# Designing a nanobody against a DUF7693 protein

The target is a DUF7693 domain-containing protein from Pseudomonadaceae, possibly one domain of it: MNQPAANVTNLPAREVYQRLKDVCLGTATARRHGQQNWNDVHSGLVTIDIDGWLITLNKEAGALDYCAACTTPDGRHSDMHSWAERGTDPLELLSVWERGRLEAVLETLR

The starting nanobody, numbered sequentially along its chain rather than by an antibody scheme: QVQLQESGGGLVQAGGSLRLSCAASGNIDSINAMGWYRQAPGKEREFVAAIFRSGVTLYADSVKGRFTISRDNAKNTVYLQMNSLKPEDTAVYYCASLGNDYWGQGTQVTVSS

Predicted complex (target, then binder):
Amino acid sequence: MNQPAANVTNLPAREVYQRLKDVCLGTATARRHGQQNWNDVHSGLVTIDIDGWLITLNKEAGALDYCAACTTPDGRHSDMHSWAERGTDPLELLSVWERGRLEAVLETLR
Amino acid sequence: QVQLQESGGGLVQAGGSLRLSCAASGNIDSINAMGWYRQAPGKEREFVAAIFRSGVTLYADSVKGRFTISRDNAKNTVYLQMNSLKPEDTAVYYCASLGNDYWGQGTQVTVSS
């Protein structure tokens, strides 16, 4: 038997990227998750809620760095290790313009 | 357009060390995260290590504790220090950008017993 396919996440980076892109396009709404506000974190992990998708992002010196994890409303989960194994990260799939737009939207969250 | 060029591969005895380099050139502002992947004959390409803009690193379990990925932003170069090499590490090693689908041409590492 070769490598098991069962540990391939059923949440690929492209799906998380598409959810982030939906925020850039205005077709999905991002909100604060829990008590932590995006604007109160200078460096570190912040989880946001995009229409039920819980997406944990790393800030570094006020800017987006990488996507650490994501859990979907239907219970799918993946993280940075699984995405890197497949050569990708959800934030790296965004264009420079989309990344800038996402940062601007997140700065408006309460 | 980005060009990635690996170097530093070669033949080494088991237990030895090598340091691979990956120099990036071109429109490198689009690259924030870099990784090393490897492919042995007859096998699928597999993840080795990655480094993100912040300096956070990831490693495959098979190389953890033996390999170290690092980055010199002034030189636009990513390194893979490979220690305690085993014959199982024999492969062509590729550097790649995460998400942007830029890949180097590969450098051969051969570990003899």
């Amino acid at each position: 038997m070769n490598q098991p396919a069962a540990n391939v996440t059923n949440l690929p980076a492209r799906e998380v990227y598409q959810r982030l892109k939906d925020v850039c396009l205005g077709t999905a709404t991002a909100r604060r998750h829990g008590q932590q506000n995006w604007n109160d974190v200078h460096s570190g992990l912040v989880t946001i809620d995009i229409d039920g998708w819980l997406i944990t992002l790393n800030k570094e010196a006020g800017a987006l760095d990488y996507c650490a994890a994501c859990t979907t409303p239907d219970g799918r989960h993946s993280d940075m290790h699984s995405w890197a194994e497949r050569g990708t990260d959800p934030l790296e799939l965004l264009s420079v313009w989309e990344r800038g737009r996402l940062e601007a939207v997140l700065e408006t969250l309460r | 357009q980005v060009q990635l060029q690996e170097s530093g591969g070669g033949l080494v005895q088991a237990g030895g060390s090598l340091r691979l380099s990956c120099a990036a050139s071109g429109n490198i502002d689009s690259i924030n995260a870099m990784g090393w992947y490897r492919q042995a004959p007859g096998k699928e390409r597999e993840f080795v290590a990655a480094i993100f803009r912040s300096g956070v690193t990831l490693y495959a379990d098979s190389v953890k504790g033996r390999f170290t990925i690092s980055r010199d932003n002034a030189k636009n170069t990513v390194y893979l220090q490979m220690n305690s090499l085993k014959p199982e590490d024999t492969a062509v090693y590729y550097c790649a950008s995460l998400g942007n689908d830029y890949w180097g041409q590969g450098t051969q590492v051969t570990v003899s017993s």

Every structure and binding outcome here is a computed prediction, and none comes from an experiment.

## 1. A33E and V56S

Does combining A33E and V56S in the nanobody help, hurt or do nothing? It hurts predicted binding badly, so the starting design remains our template, the best design so far.

In the template, A33 of CDR1 rests against target E92, and V56 of CDR2 against target Y66. The mutant cannot be placed reliably. Glutamate could repel E92, and serine offers less nonpolar surface to Y66, but we cannot separate the two effects.

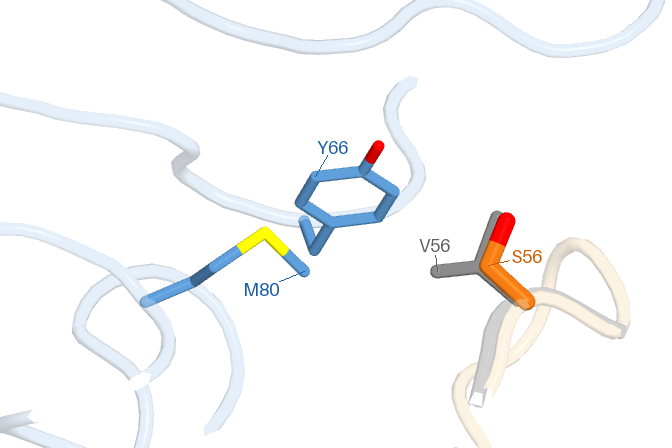
V56S near target Y66 and M80, overlaid on the earlier pose, with the old side chain gray, the new one orange and target residues blue. Dashes in these pictures mark polar contacts in a single prediction; the description keeps to bonds found in a majority of the models.

## 2. L58S and L98E

True or false: L58S with L98E would outperform the template. False, it is predicted to fall far short.

L58 in CDR2 lies against target M80 and H81, while L98 in CDR3 covers target A84, G87 and T88. Both leucines become polar, and no dependable binding mode emerges. Lost hydrophobic contact at either site could be responsible.

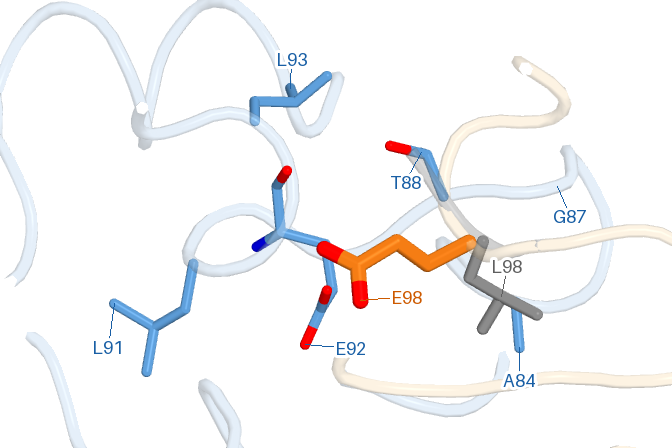
L98E, overlaid on the earlier pose, near target A84, G87 and T88.

## 3. V56I

What is the likely effect of V56I? A large predicted loss in binding.

Isoleucine adds just one carbon to the valine that meets target Y66, yet the modelled complex becomes uncertain. Hydrophobicity alone is evidently not enough, and the fit here may be tight.

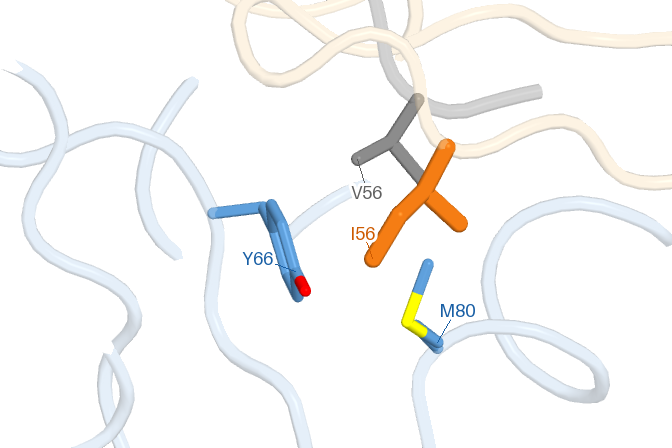
V56I beside target Y66 and M80.

## 4. L98G

Is L98G an improvement on the template? No, it is a long step backward in predicted binding.

Glycine removes the side chain that covers target A84, G87 and T88, and leaves no trustworthy pose. Since this change comes alone, we can infer that the leucine matters, through its contacts or by steadying the short CDR3.

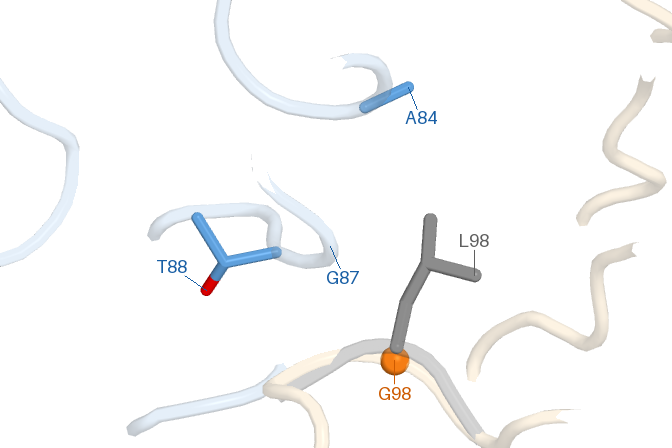
L98G, overlaid on the earlier pose, near target A84, G87 and T88.

## 5. S54R

How would you rate S54R: helpful, harmful or neutral? Helpful, by the prediction, and it becomes the template.

S54 in CDR2 touches target E60 and hydrogen-bonds to target D65 through both backbone and side chain. Arginine gives up those bonds and lies against both acids. A positive charge plausibly suits this acidic patch, although no salt bridge appears.

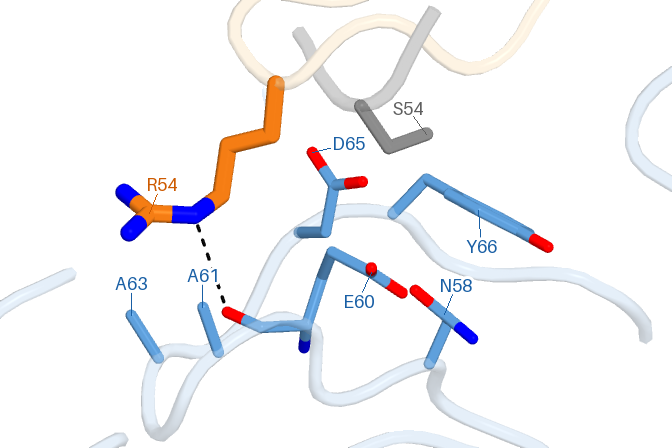
S54R among target N58, E60, D65 and Y66.

## 6. S97G and L98Q

True or false: S97G with L98Q would beat the new template. False, its computed binding is far poorer.

In CDR3, S97 only grazes target G87, while L98 sits against target A84 and G87. The mutant has no clear placement. Glutamine is a polar substitute for a leucine we already suspect is important, but glycine at 97 could also loosen the loop.

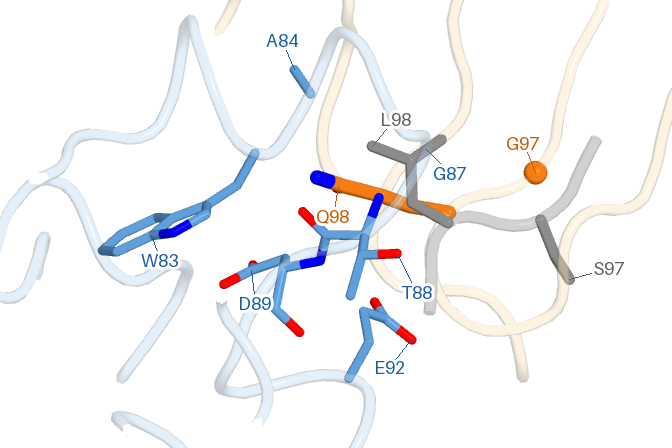
S97G and L98Q near target A84, G87 and T88.

## 7. A33S and R54G

What would you expect from A33S with R54G? A predicted gain, and both changes are carried forward.

A33 only brushes target D89 and E92, whereas serine contacts E92 and hydrogen-bonds to it. G54 loses the arginine's contact with target E60 but restores a backbone hydrogen bond to target D65. Neighboring R53 gains its own backbone bond to D65 and settles against target R99, despite their like charges.

There are costs: the nanobody's N32 loses a backbone bond to E92, L58 leaves target M80, and L98 leaves target A84. The new bonds may outweigh these, but neither change can take the credit alone.

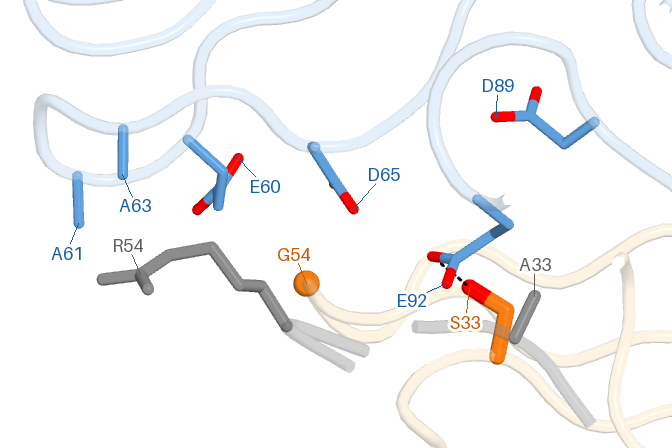
A33S and R54G with target E60, D65, D89 and E92.

## 8. S33G

Does S33G improve on this template? No, it is a step back in the prediction.

Glycine loses the serine's hydrogen bond to target E92 and keeps only a glancing contact, while R53 leaves target R99. N32 regains its backbone bond to E92 and L58 returns to target M80, apparently without compensating. This suggests that the serine hydroxyl is useful.

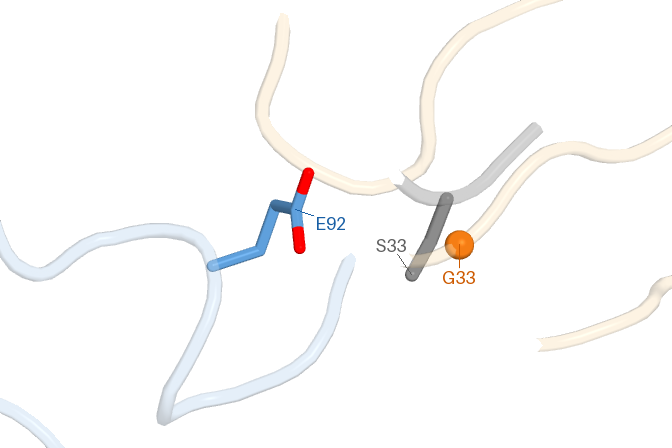
S33G beside target E92.

## 9. M34R and V56I

Is M34R with V56I a help, a hindrance or neither? A serious hindrance to modelled binding.

Position 34 in CDR1 makes no lasting target contact with either side chain. It usually points into a nanobody's core, where arginine would fit poorly. I56 still meets target Y66, but R53 loses its backbone bond to target D65. Framework Y37 gains a hydrogen bond to the target's G87 backbone, and L58 reaches target M80. V56I fared badly alone on the starting design, so we need not blame arginine for everything.

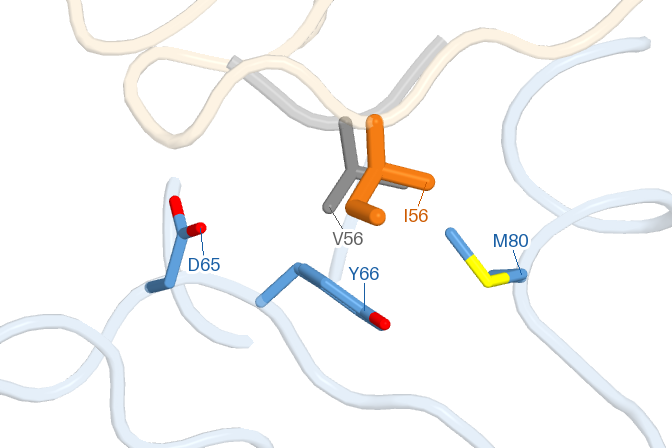
V56I with target D65, Y66 and M80.

## 10. Y59F

True or false: Y59F would outperform the template. False, the two are predicted to roughly tie, and we keep tyrosine.

Either ring at this CDR2 position only skims target H81, so the hydroxyl seems to contribute little. L58 picks up contact with target M80 without evident benefit.

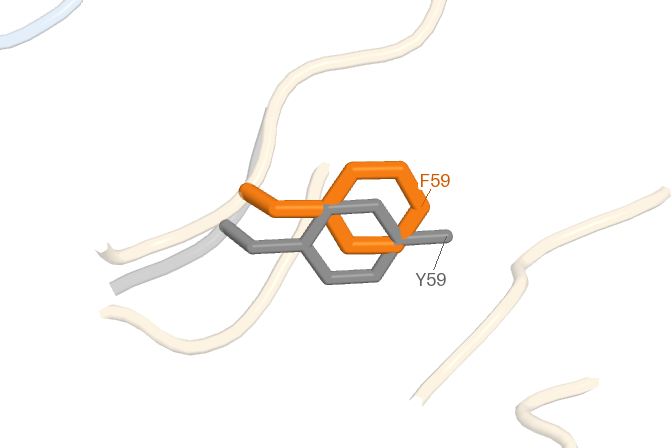
Y59F, with no target residue near enough to be drawn.

## 11. L58R

What is L58R likely to do? Weaken predicted binding sharply.

The template's leucine rests on target H81. With arginine, no convincing complex forms in the model. A long, charged side chain probably suits the surface around target M80 and H81 less well than a compact hydrophobic one.

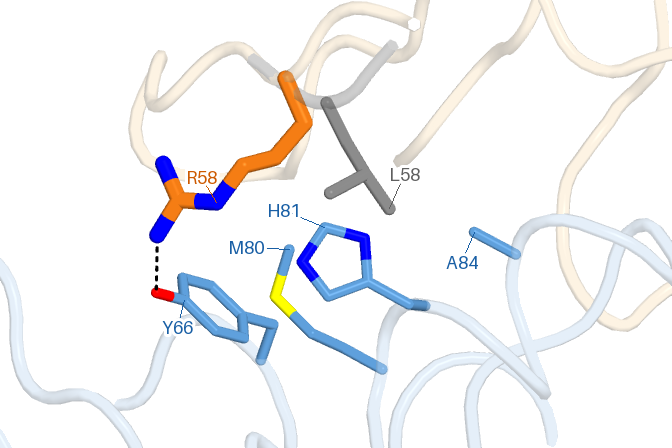
L58R near target Y66, M80, H81 and A84.

## 12. G99Y

Is G99Y an advance? No, it is computed to be a major setback.

G99 in CDR3 forms a backbone-to-backbone hydrogen bond with target G87. With tyrosine, the pose is unresolved. The ring may crowd this close approach, or the loop may need a backbone shape that glycine adopts most easily.

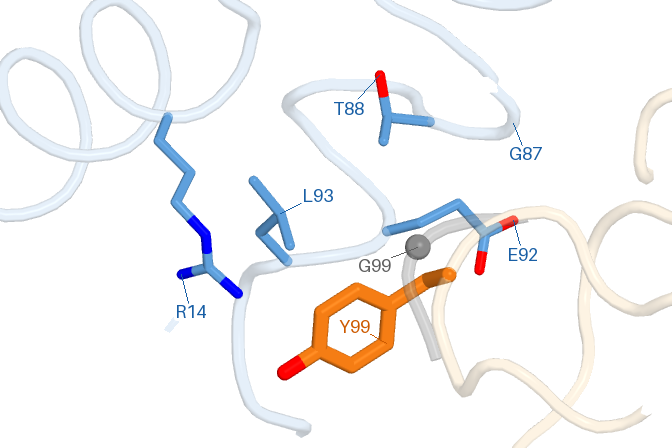
G99Y near target G87, T88, E92 and L93.

## 13. L58V and Y59D

Do L58V and Y59D together help, hurt or make no difference? They hurt predicted binding.

V58 contacts target M80 instead of H81, and D59, like tyrosine, hardly reaches H81. L98 regains target A84, while R53 loses its contact with target R99. The shorter valine may fill its site less well, though the new negative charge could also contribute.

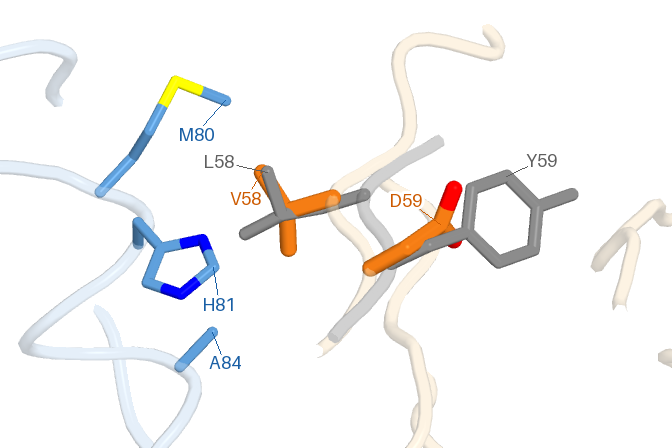
L58V and Y59D with target M80, H81 and A84.

## 14. A50P

True or false: A50P would bind better than the template. False, it is expected to do much worse.

A50, at the start of CDR2, has no consistent target contact, and proline just grazes target A84. The backbones of N32 and S33 gain hydrogen bonds to target E92, and Y37 gains one to target G87. Meanwhile S33 fits less closely against E92, and R53 leaves target R99. These exchanges hardly explain so large a loss; proline may distort the strand supporting CDR2.

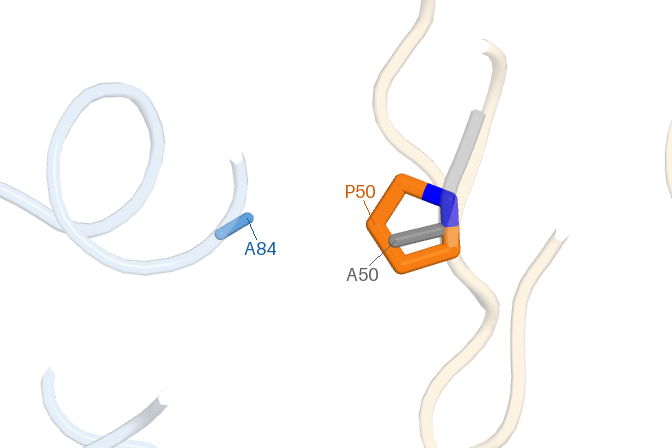
A50P beside target A84.

## 15. R53D and G54N

What is the likely result of R53D with G54N? A steep drop in predicted binding.

Both template residues hydrogen-bond to target D65 through their backbones, and R53 also lies against target R99. The mutant's position cannot be pinned down. Aspartate might seem a good partner for R99, but it also brings negative charge near target D65 and E92. Asparagine could separately disturb the turn.

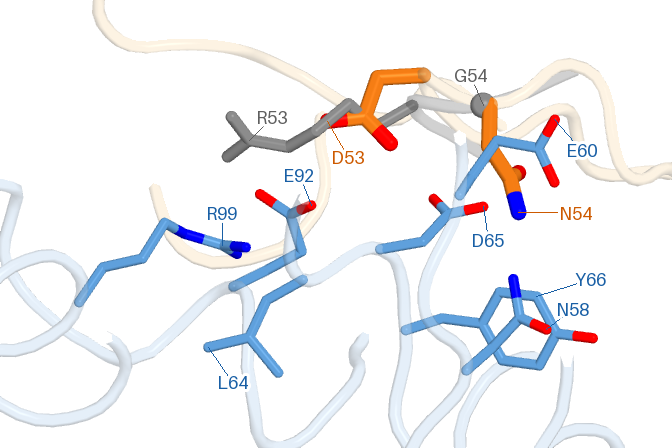
R53D and G54N, overlaid on the earlier pose, near target E60, D65, E92 and R99.

## 16. I31G and N32R

Does I31G with N32R improve on the template? Yes, predicted binding improves, and this mutant becomes the template.

In CDR1, N32 scarcely reaches target E92. Arginine lies along that glutamate, forms a salt bridge with it and hydrogen-bonds to its backbone. S33 adds a backbone bond to E92, and L58 regains target M80. Position 31 has no persistent target contact before or after. Charge pairing is the natural explanation, but glycine may help the loop adjust, and neither change is tested alone.

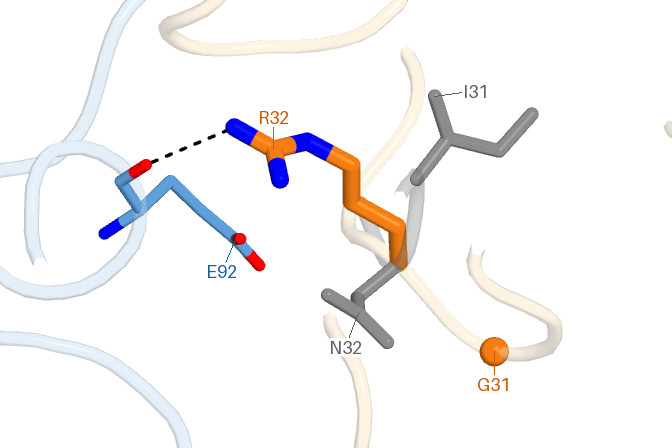
I31G and N32R with target E92.

## 17. R53Q

How does R53Q rate: better, worse or level? Far worse in predicted binding.

In this template, R53 forms a salt bridge with target E92 as well as touching target R99. Glutamine keeps the backbone bond to target D65 and hydrogen-bonds to E92, but loses the salt bridge and the R99 contact. Arginine's charge and reach appear to be worth more than any repulsion from R99.

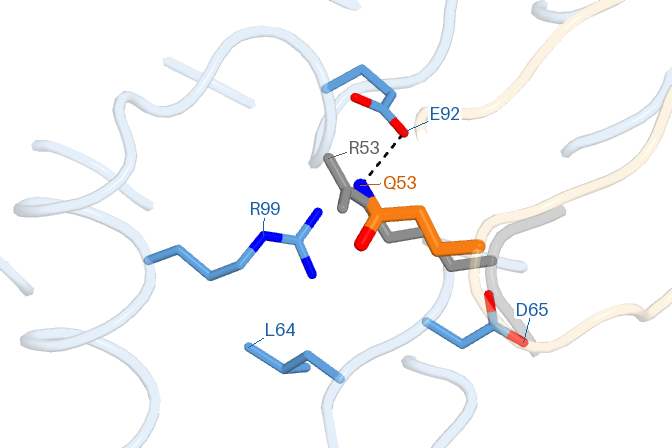
R53Q among target L64, D65, E92 and R99.

## 18. G54N and L58V

True or false: G54N with L58V would surpass the template. False, it is predicted to trail far behind.

N54 touches target E60 and D65, but the backbone bonds to D65 from both 53 and 54 disappear, as does R53's contact with target R99. V58 keeps target M80 and H81, and the backbone of Y59 gains a bond to H81. The contacts point toward a disturbed CDR2 turn, although valine may share the responsibility.

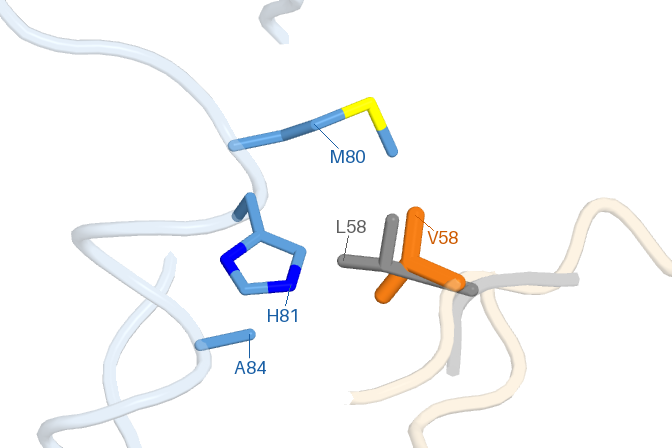
L58V with target M80, H81 and A84.

## 19. G99I

What effect would you expect from G99I? A loss in predicted binding.

Isoleucine keeps the backbone bond to target G87 and adds contact with target E92 and L93. F52 and L98 both reach target D89, with L98 also bonding backbone to backbone. However, R32 no longer lies closely against E92. Bulk at 99 may compete with that arginine or strain CDR3, and the added contacts do not make up for it.

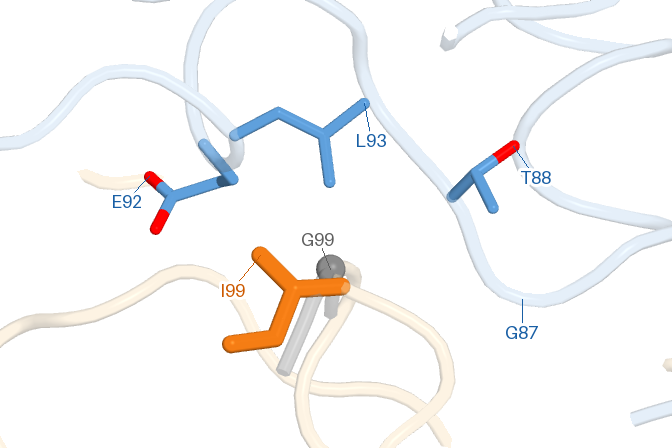
G99I with target G87, T88, E92 and L93.

## What this target wants

The best design is the mutant from trial 16, which carries I31G, N32R, A33S and S54G relative to the start. Its predicted binding is far better than the starting design's, and its interface is modelled with confidence.

Its sequence is: QVQLQESGGGLVQAGGSLRLSCAASGNIDSGRSMGWYRQAPGKEREFVAAIFRGGVTLYADSVKGRFTISRDNAKNTVYLQMNSLKPEDTAVYYCASLGNDYWGQGTQVTVSS

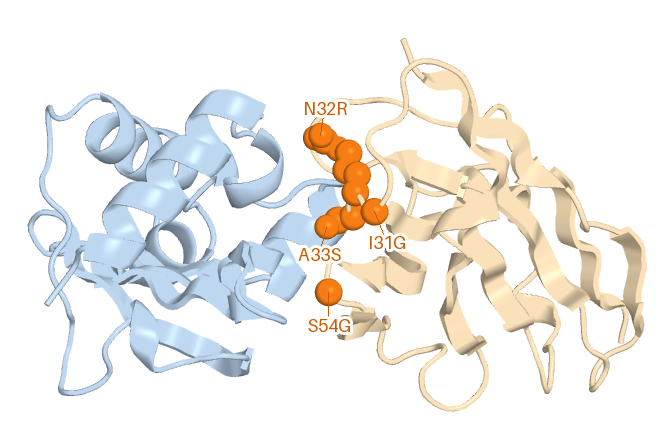
The whole final complex, with the target pale blue, the nanobody pale orange and side chains that differ from the start as orange spheres.

The predictions favor surrounding target E92 with positive charges and hydrogen-bond donors: arginine at nanobody positions 32 and 53, and serine at 33. They also favor backbone hydrogen bonds from R53 and G54 to target D65, and between G99 and target G87, with glycine the best residue tried at both 54 and 99.

Elsewhere they favor well-fitted hydrophobic side chains: V56 on target Y66, L58 on target M80 and H81, and L98 on target G87 and T88. The nanobody's aromatic residues complete the interface, though none of these is varied: F52 meets target Y66 and M80, F47 meets target A84 and E85, and Y37 touches target G87 and bonds to the A84 backbone.

The predictions argue against isoleucine at 56, arginine at 58, glycine at 33 or 98, glutamine at 53, bulk at 99 and proline at 50. With less certainty, because these changes come in pairs, they also disfavor new acids near target E92 and polar replacements for the contacting leucines.